Interviewer: The target is N-(5'-phosphoribosyl)anthranilate isomerase from Bacteroidota: MKIKVCGMISPWNLEQVCALEPDFVGFIFYPGSKRFVGESPDPVLFQIPGPGIRKVGVFVNESVSSVKEAFGSKHLHMVQLHGDESPDYCRTLSKEGIPVVKALDVQTDLALLEEYREQVDYFLFDTKGPGYGGTGQKFDWDLLRKIPSGLPFLLGGGIGPGDAGAVLDMDHGGLLGVDLNSLFEVSPGIKDVGMLRDFMVKIKKQ

The starting binder is a nanobody: EVQLVESGGGLVQAGGSLRLSCVASGITISNNPLAWYRQPPGNERDWVATIDGDNTAYADSVKGRFTVSRDNAKNTLYLQMNSLEPEDTATYYCWDFQNEIWGQGTLVTVSS

Modelled complex:
């Protein structure tokens, strides 16, 4: 089970999170987010994660050229598209050799799976609020039964410290990992390391 | 005005029990994920427990001794603390993940 920790904005806090050795860390490049890295983020943010940790840039309705520029200049390993980006948009990035995660709202977007299936590397299933950020609320995980077992995905949306058992029990062939954010924070963009550690120990023991 | 107010702190002997309350005003907390934190004197704020719907989680240092619960009719979060130890001495805070607000804190002192 892979662990993604998203919404990192503080170099000091990121060092603590990376010491837990998550599989991914996420940086949000959308100004509408409370967890936005800023217009001119400290370059050290993108240097702190060690070689075993993949850096994911999160974007909402940016131009392809802006996403490519950030991918290169911030030394990202993947891009996560959390807006209304089309399958053609995803294909354009994939043709450039950029690994793509497409976020879909499981309640409204499942009909789109086949259109994206060959254009992305992973899906992320979440609920989307009006501002394109995740709502921090769980959706009905029974809806995941509609997802083919051959489609790799990360589970997002309101995952908190008490959910480790339910995540492990899900038994879905496409479930690669979980995306952790607001329910592991002391304030927007600042993770509680103790809370994360306790959750990650439970996930990795299994 | 939206605020969280903790109460129930005080001086207690090691091995004793206390129940803390966090009362919300200006918001309804019944559907919100909530947490208890504590800040020992001269130290950083440490996570203690989280409640989200029917799901609870605890820091290893308090597991089996502390129980988080809520009373929706009273718009109140509780922390039942049993088998208290001197290292549980701290100011205890409640946190609302949805509204992103802290309470003002209540001091718990555990004497040996």
């Amino acid at each position: 089970m892979k662990i993604k920790v998203c919404g990192m904005i503080s170099p000091w806090n990121l060092e603590q999170v990376c010491a837990l050795e998550p599989d991914f860390v996420g940086f949000i490049f959308y100004p509408g987010s409370k967890r936005f890295v800023g217009e001119s983020p400290d370059p050290v943010l993108f240097q702190i994660p060690g070689p075993g940790i993949r850096k994911v840039g999160v974007f909402v309705n940016e131009s392809v050229s802006s996403v490519k520029e950030a991918f290169g200049s911030k030394h990202l390993h993947m891009v996560q598209l959390h807006g209304d980006e089309s399958p053609d948009y995803c294909r354009t990035l994939s043709k450039e050799g950029i690994p793509v995660v497409k976020a879909l709202d499981v309640q409204t977007d499942l009909a789109l799976l086949e259109e994206y299936r060959e254009q992305v590397d992973y899906f992320l299933f979440d609920t989307k609020g009006p501002g394109y950020g995740g709502t921090g609320q769980k959706f009905d995980w029974d809806l995941l039964r509609k997802i083919p077992s051959g489609l790799p995905f990360l589970l997002g949306g309101g995952i908190g410290p008490g959910d480790a058992g339910a995540v492990l029990d899900m038994d879905h062939g496409g479930l690669l990992g979980v995306d952790l954010n607001s329910l592991f924070e002391v304030s927007p963009g600042i993770k509680d390391v103790g809370m994360l550690r306790d959750f990650m120990v439970k996930i990795k023991k299994q | 005005e939206v605020q969280l107010v903790e109460s129930g702190g005080g001086l207690v002997q090691a091995g004793g029990s206390l129940r803390l309350s966090c009362v919300a005003s200006g918001i309804t907390i019944s559907n919100n994920p909530l947490a208890w934190y504590r800040q020992p004197p001269g130290n950083e704020r440490d996570w203690v427990a989280t409640i989200d719907g029917d799901n609870t989680a605890y820091a290893d240092s308090v597991k089996g001794r502390f129980t988080v619960s809520r009373d929706n009719a009273k718009n109140t979060l509780y922390l039942q603390m049993n088998s208290l130890e001197p290292e549980d001495t701290a100011t205890y805070y409640c946190w609302d993940f949805q509204n992103e607000i802290w309470g003002q804190g209540t001091l718990v002192t555990v004497s040996s």

Where do they meet?

Designer: The structures and effects I describe come from a computed model, so they are plausible but unmeasured. Numbering runs sequentially along each chain, without an antibody scheme.

The site is mostly loops. The target offers nonpolar surface at P161, L183, V186 and the helix residue M195, alongside charged residues such as K34, R35, K138 and D163. The nanobody's CDR2 loop lies by the target's P161, its CDR1 and CDR3 meet L183, and its framework aromatics cover V186 and M195.

Interviewer: The starting design is our baseline. Binder D52, in CDR2, forms a salt bridge with target K138 but sits near the like-charged target D163. Is D52G positive, negative or null for affinity?

Designer: Negative, the model predicts. The candidate has no reliable placement on the target, so I can only infer that losing the salt bridge outweighs any relief from repulsion.

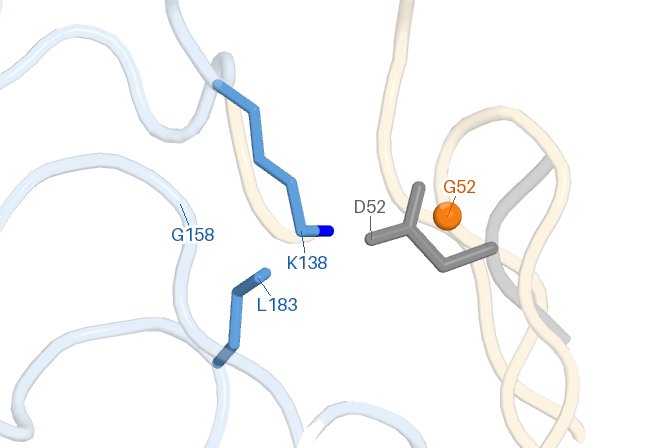
D52G is shown with the old side chain in gray, the new residue in orange, and target K138, G158 and L183 in blue. In every panel, a dashed line is a polar contact in that particular model; the text follows the consensus of the predictions, so the two can differ.

Interviewer: D52L replaces the same charged partner of target K138 with leucine. Does it impair binding?

Designer: Yes, predicted binding is impaired, and the new contacts are uncertain. Leucine has roughly aspartate's shape but cannot pair with lysine, which suggests that filling the space is not enough.

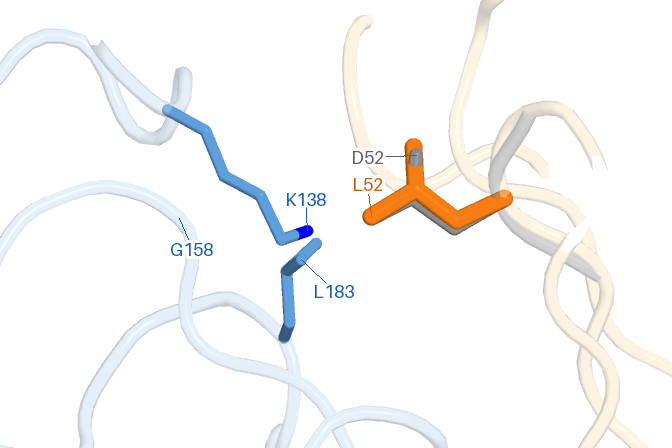
D52L is laid onto the earlier design's pose, beside target K138, G158 and L183.

Interviewer: D52E lengthens that acidic side chain by one carbon. Does this candidate hold on as well as the baseline?

Designer: Yes, about as well, by prediction. Glutamate keeps the bridge to target K138 and remains near target D163, so charge seems to matter more than exact length. With no clear gain, the baseline keeps D52.

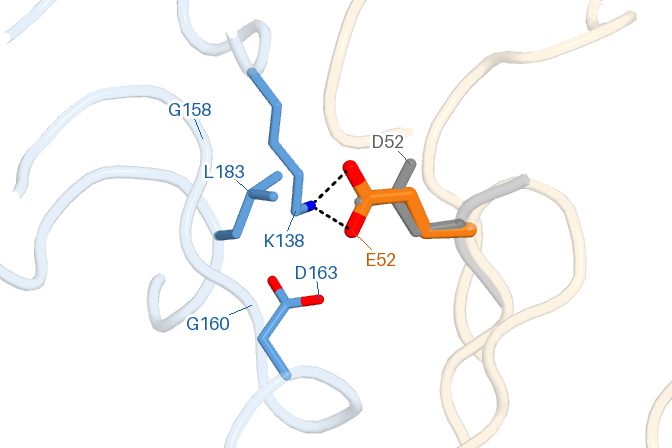
D52E is shown with target K138, G158, G160, D163 and L183.

Interviewer: Binder N55, also in CDR2, hydrogen-bonds to target D163. Can I order N55F without worrying about losing binding?

Designer: No, binding is expected to drop. The model finds no convincing arrangement for the pair. Phenylalanine cannot donate that hydrogen bond, and a nonpolar ring is probably a poor neighbor for a carboxylate.

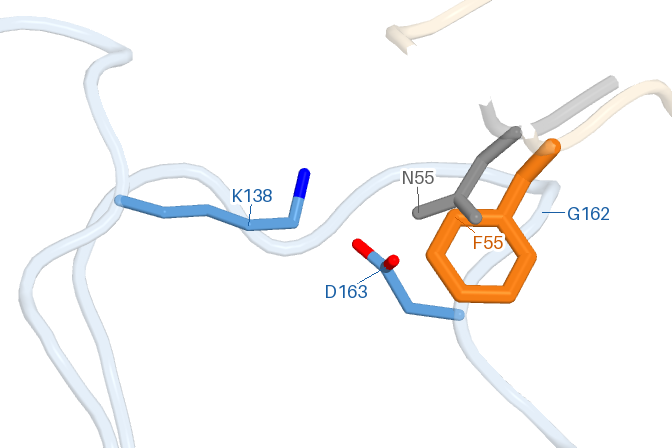
N55F is shown with target K138, G162 and D163.

Interviewer: In CDR3, binder F97 rests against target L183. Does F97N reduce affinity?

Designer: Yes, it reduces predicted affinity, leaving no trustworthy contacts to inspect. Asparagine is smaller and polar, so it probably cannot cover the leucine as a hydrophobic ring does.

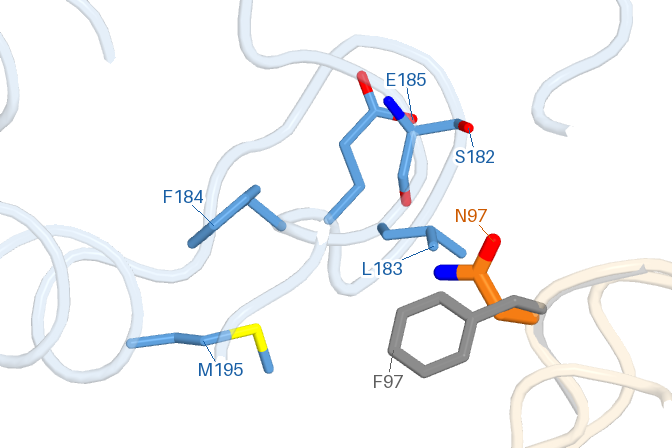
F97N is overlaid on the earlier design's pose, with target L183, F184 and M195 among its surroundings.

Interviewer: F97G removes the side chain facing target L183 altogether. How would you rate it?

Designer: Most likely negative for modelled affinity, and the binding geometry is unresolved. Glycine may also loosen the loop, but the simplest reading of both substitutions is that the ring's nonpolar contact matters.

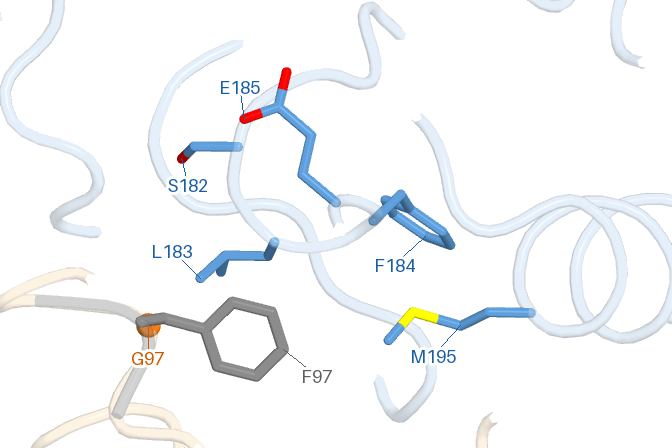
F97G is shown with target S182, L183, F184, E185 and M195.

Interviewer: Binder A57, in CDR2, touches target P161. Does A57M impair binding?

Designer: Yes, according to the prediction. The candidate does not settle into a dependable position. Alanine's methyl group may fit a close approach to the proline that leaves little room for methionine.

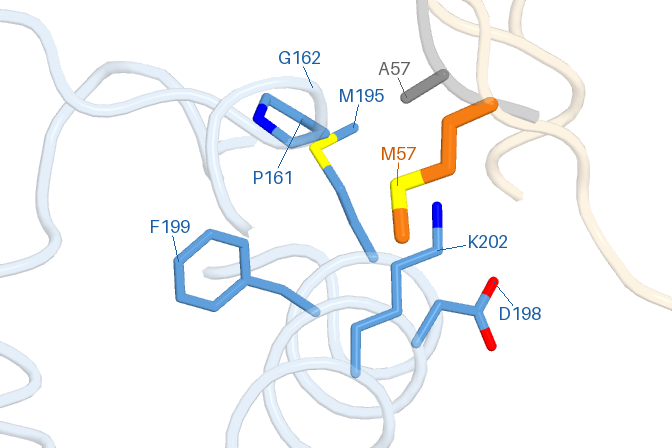
A57M is shown with target residues including P161, G162, M195 and D198.

Interviewer: Next door, binder T56 only grazes target G162. Does the T56N candidate hold on as well as before?

Designer: Yes, and it is predicted to hold on better. Asparagine also makes only glancing contact with G162, so the contacts do not explain the gain. T56N joins the baseline.

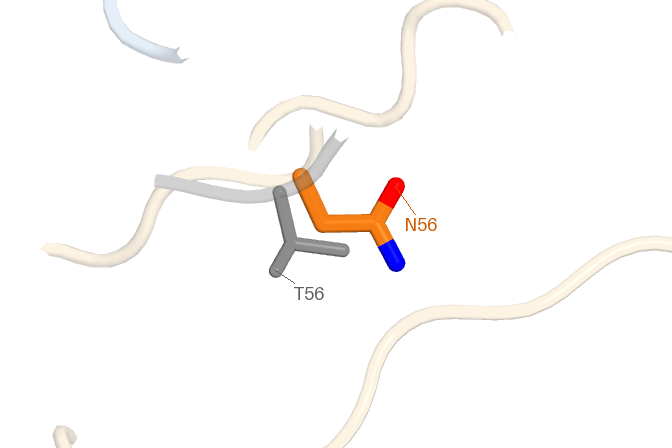
T56N is shown with no target residue close enough to be drawn.

Interviewer: Binder E100, in CDR3, forms salt bridges with target K34 and R35 and lies against P188. Can I safely order E100Y?

Designer: No, predicted binding falls sharply, and no credible complex emerges. Tyrosine removes the charge and adds a bulky ring that may crowd the target's loops. This candidate alone cannot separate those effects.

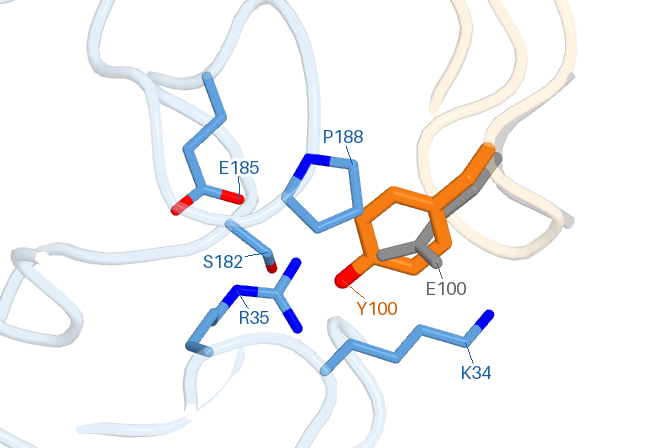
E100Y is laid onto the earlier design's pose, near target K34, R35 and P188.

Interviewer: On the baseline carrying N56, D52G again removes the binder's partner for target K138. Does it reduce affinity here?

Designer: Yes, computed affinity drops greatly, and the placement is again uncertain. The gain from N56 apparently does not make the salt bridge dispensable.

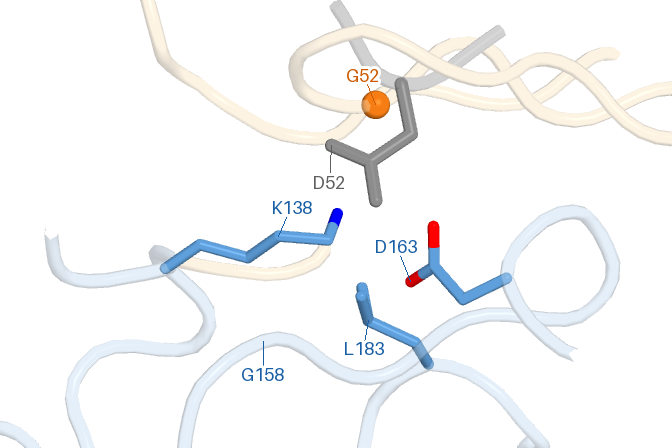
D52G is shown with target K138, G158, D163 and L183.

Interviewer: A57I puts a branched side chain where the binder's alanine meets target P161. Positive, negative or null?

Designer: Strongly negative for predicted affinity, with no well-defined bound structure. Isoleucine and methionine are both hydrophobic and both lose to alanine, so limited space is the likely problem.

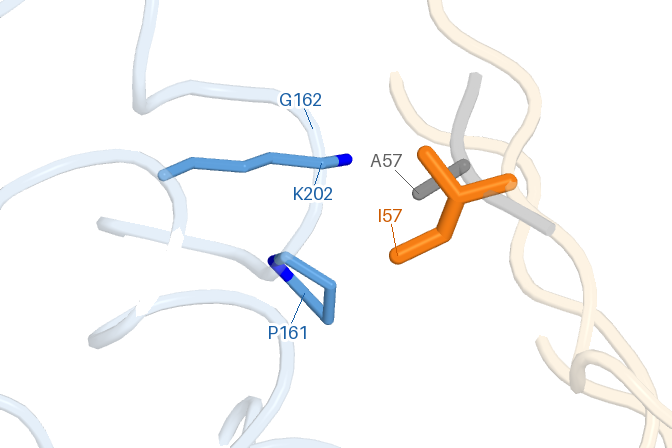
A57I is shown with target P161, G162 and K202.

Interviewer: Binder T50, in CDR2, also leans on target P161. Does T50Y impair binding?

Designer: No, it greatly improves predicted binding. Tyrosine keeps the P161 contact and reaches target G162 and M195. Elsewhere, binder W95 gains a hydrogen bond to the backbone of target E185 and contact with V186, while binder F97 now meets target M195. Binder W47 loses touch with target P161, and binder Q98 loses a hydrogen bond to target Q137.

The broad ring probably fills space that threonine leaves open and helps the neighboring aromatics seat against the target. T50Y enters the baseline.

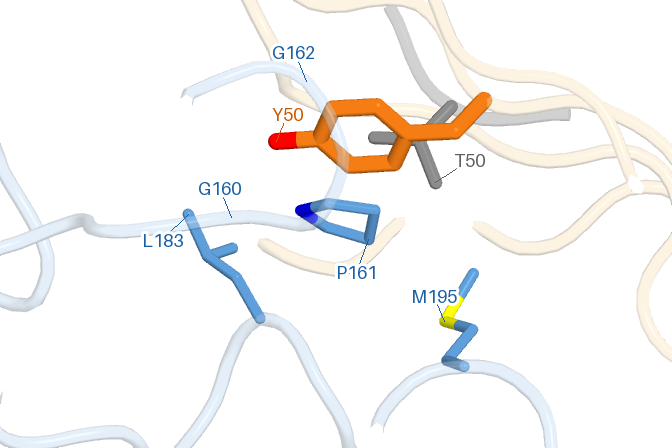
T50Y is shown with target G160, P161, G162, L183 and M195.

Interviewer: Y50Q exchanges that ring, spanning target P161, G162 and M195, for glutamine. Does the candidate hold on as well?

Designer: No, it is predicted to hold on far less well, and its contacts cannot be assigned reliably. A flexible polar amide is probably a poor substitute for a flat ring on this largely nonpolar patch.

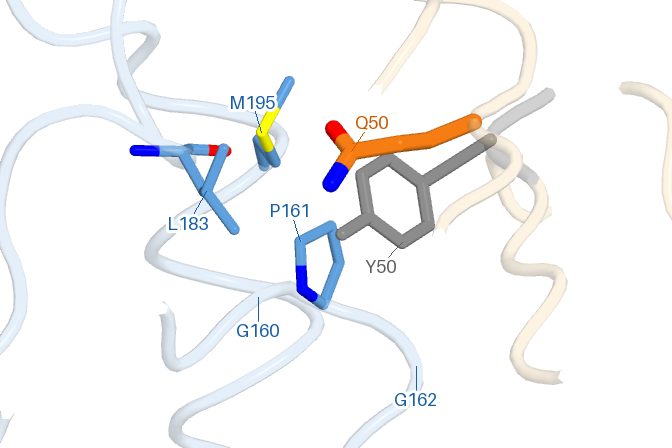
Y50Q is shown with target G160, P161, G162, L183 and M195.

Interviewer: E100T replaces the binder glutamate that pairs with target K34 and R35 and touches P188. Can I order it without losing binding?

Designer: Yes, binding is expected to hold about steady. Threonine keeps the P188 contact but gives up the salt bridges. The charge therefore looks dispensable, and tyrosine's trouble may be its bulk, although the two candidates have different baselines. E100 stays.

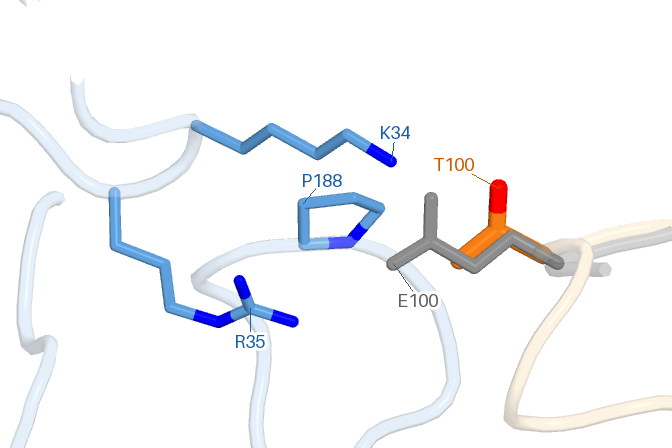
E100T is shown with target K34, R35 and P188.

Interviewer: Y50I puts an aliphatic side chain where the binder's ring covers target P161, G162 and M195. Does it reduce affinity?

Designer: Yes, modelled affinity is lower. Isoleucine still touches P161 and M195 but misses G162, and binder F97 loses its contact with target M195. Hydrophobicity seems to preserve more than glutamine does, while tyrosine's reach and shape likely add the rest.

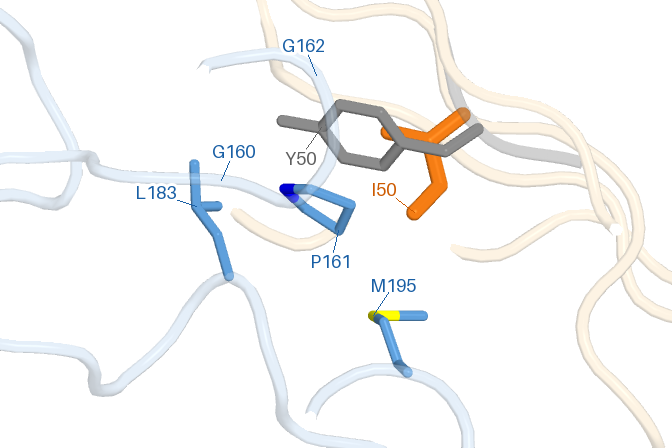
Y50I is shown with target G160, P161, G162, L183 and M195.

Interviewer: Which design comes out best overall?

Designer: The one carrying T50Y and T56N, with a confidently modelled interface and far better predicted binding than the start: EVQLVESGGGLVQAGGSLRLSCVASGITISNNPLAWYRQPPGNERDWVAYIDGDNNAYADSVKGRFTVSRDNAKNTLYLQMNSLEPEDTATYYCWDFQNEIWGQGTLVTVSS

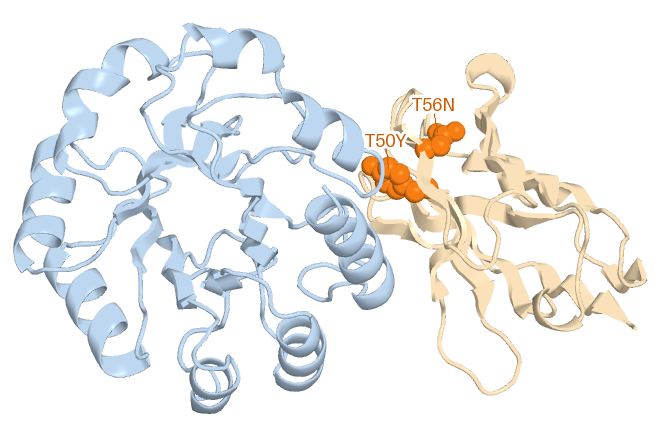
The whole final complex is shown with the target in pale blue, the binder in pale orange, and the side chains from T50Y and T56N as orange spheres.

Interviewer: What does this target want from a binder?

Designer: The predictions favor aromatic cover for its nonpolar surface, with binder Y50 over target P161, G162 and M195, and binder F97 against target L183 and M195. Binder Y37, W47, W95 and W102 add packing and hydrogen bonds, though no substitution tests them.

Around that core, they favor an acidic residue at binder position 52 for target K138, asparagine at 55 for target D163, and a small alanine at 57. Asparagine at 56 helps for reasons the contacts leave open, and position 100 accepts glutamate or threonine.

They argue against removing the charge at 52, replacing the rings at 50 or 97 with smaller or polar side chains, enlarging 57, or putting a bulky aromatic at 55 or 100.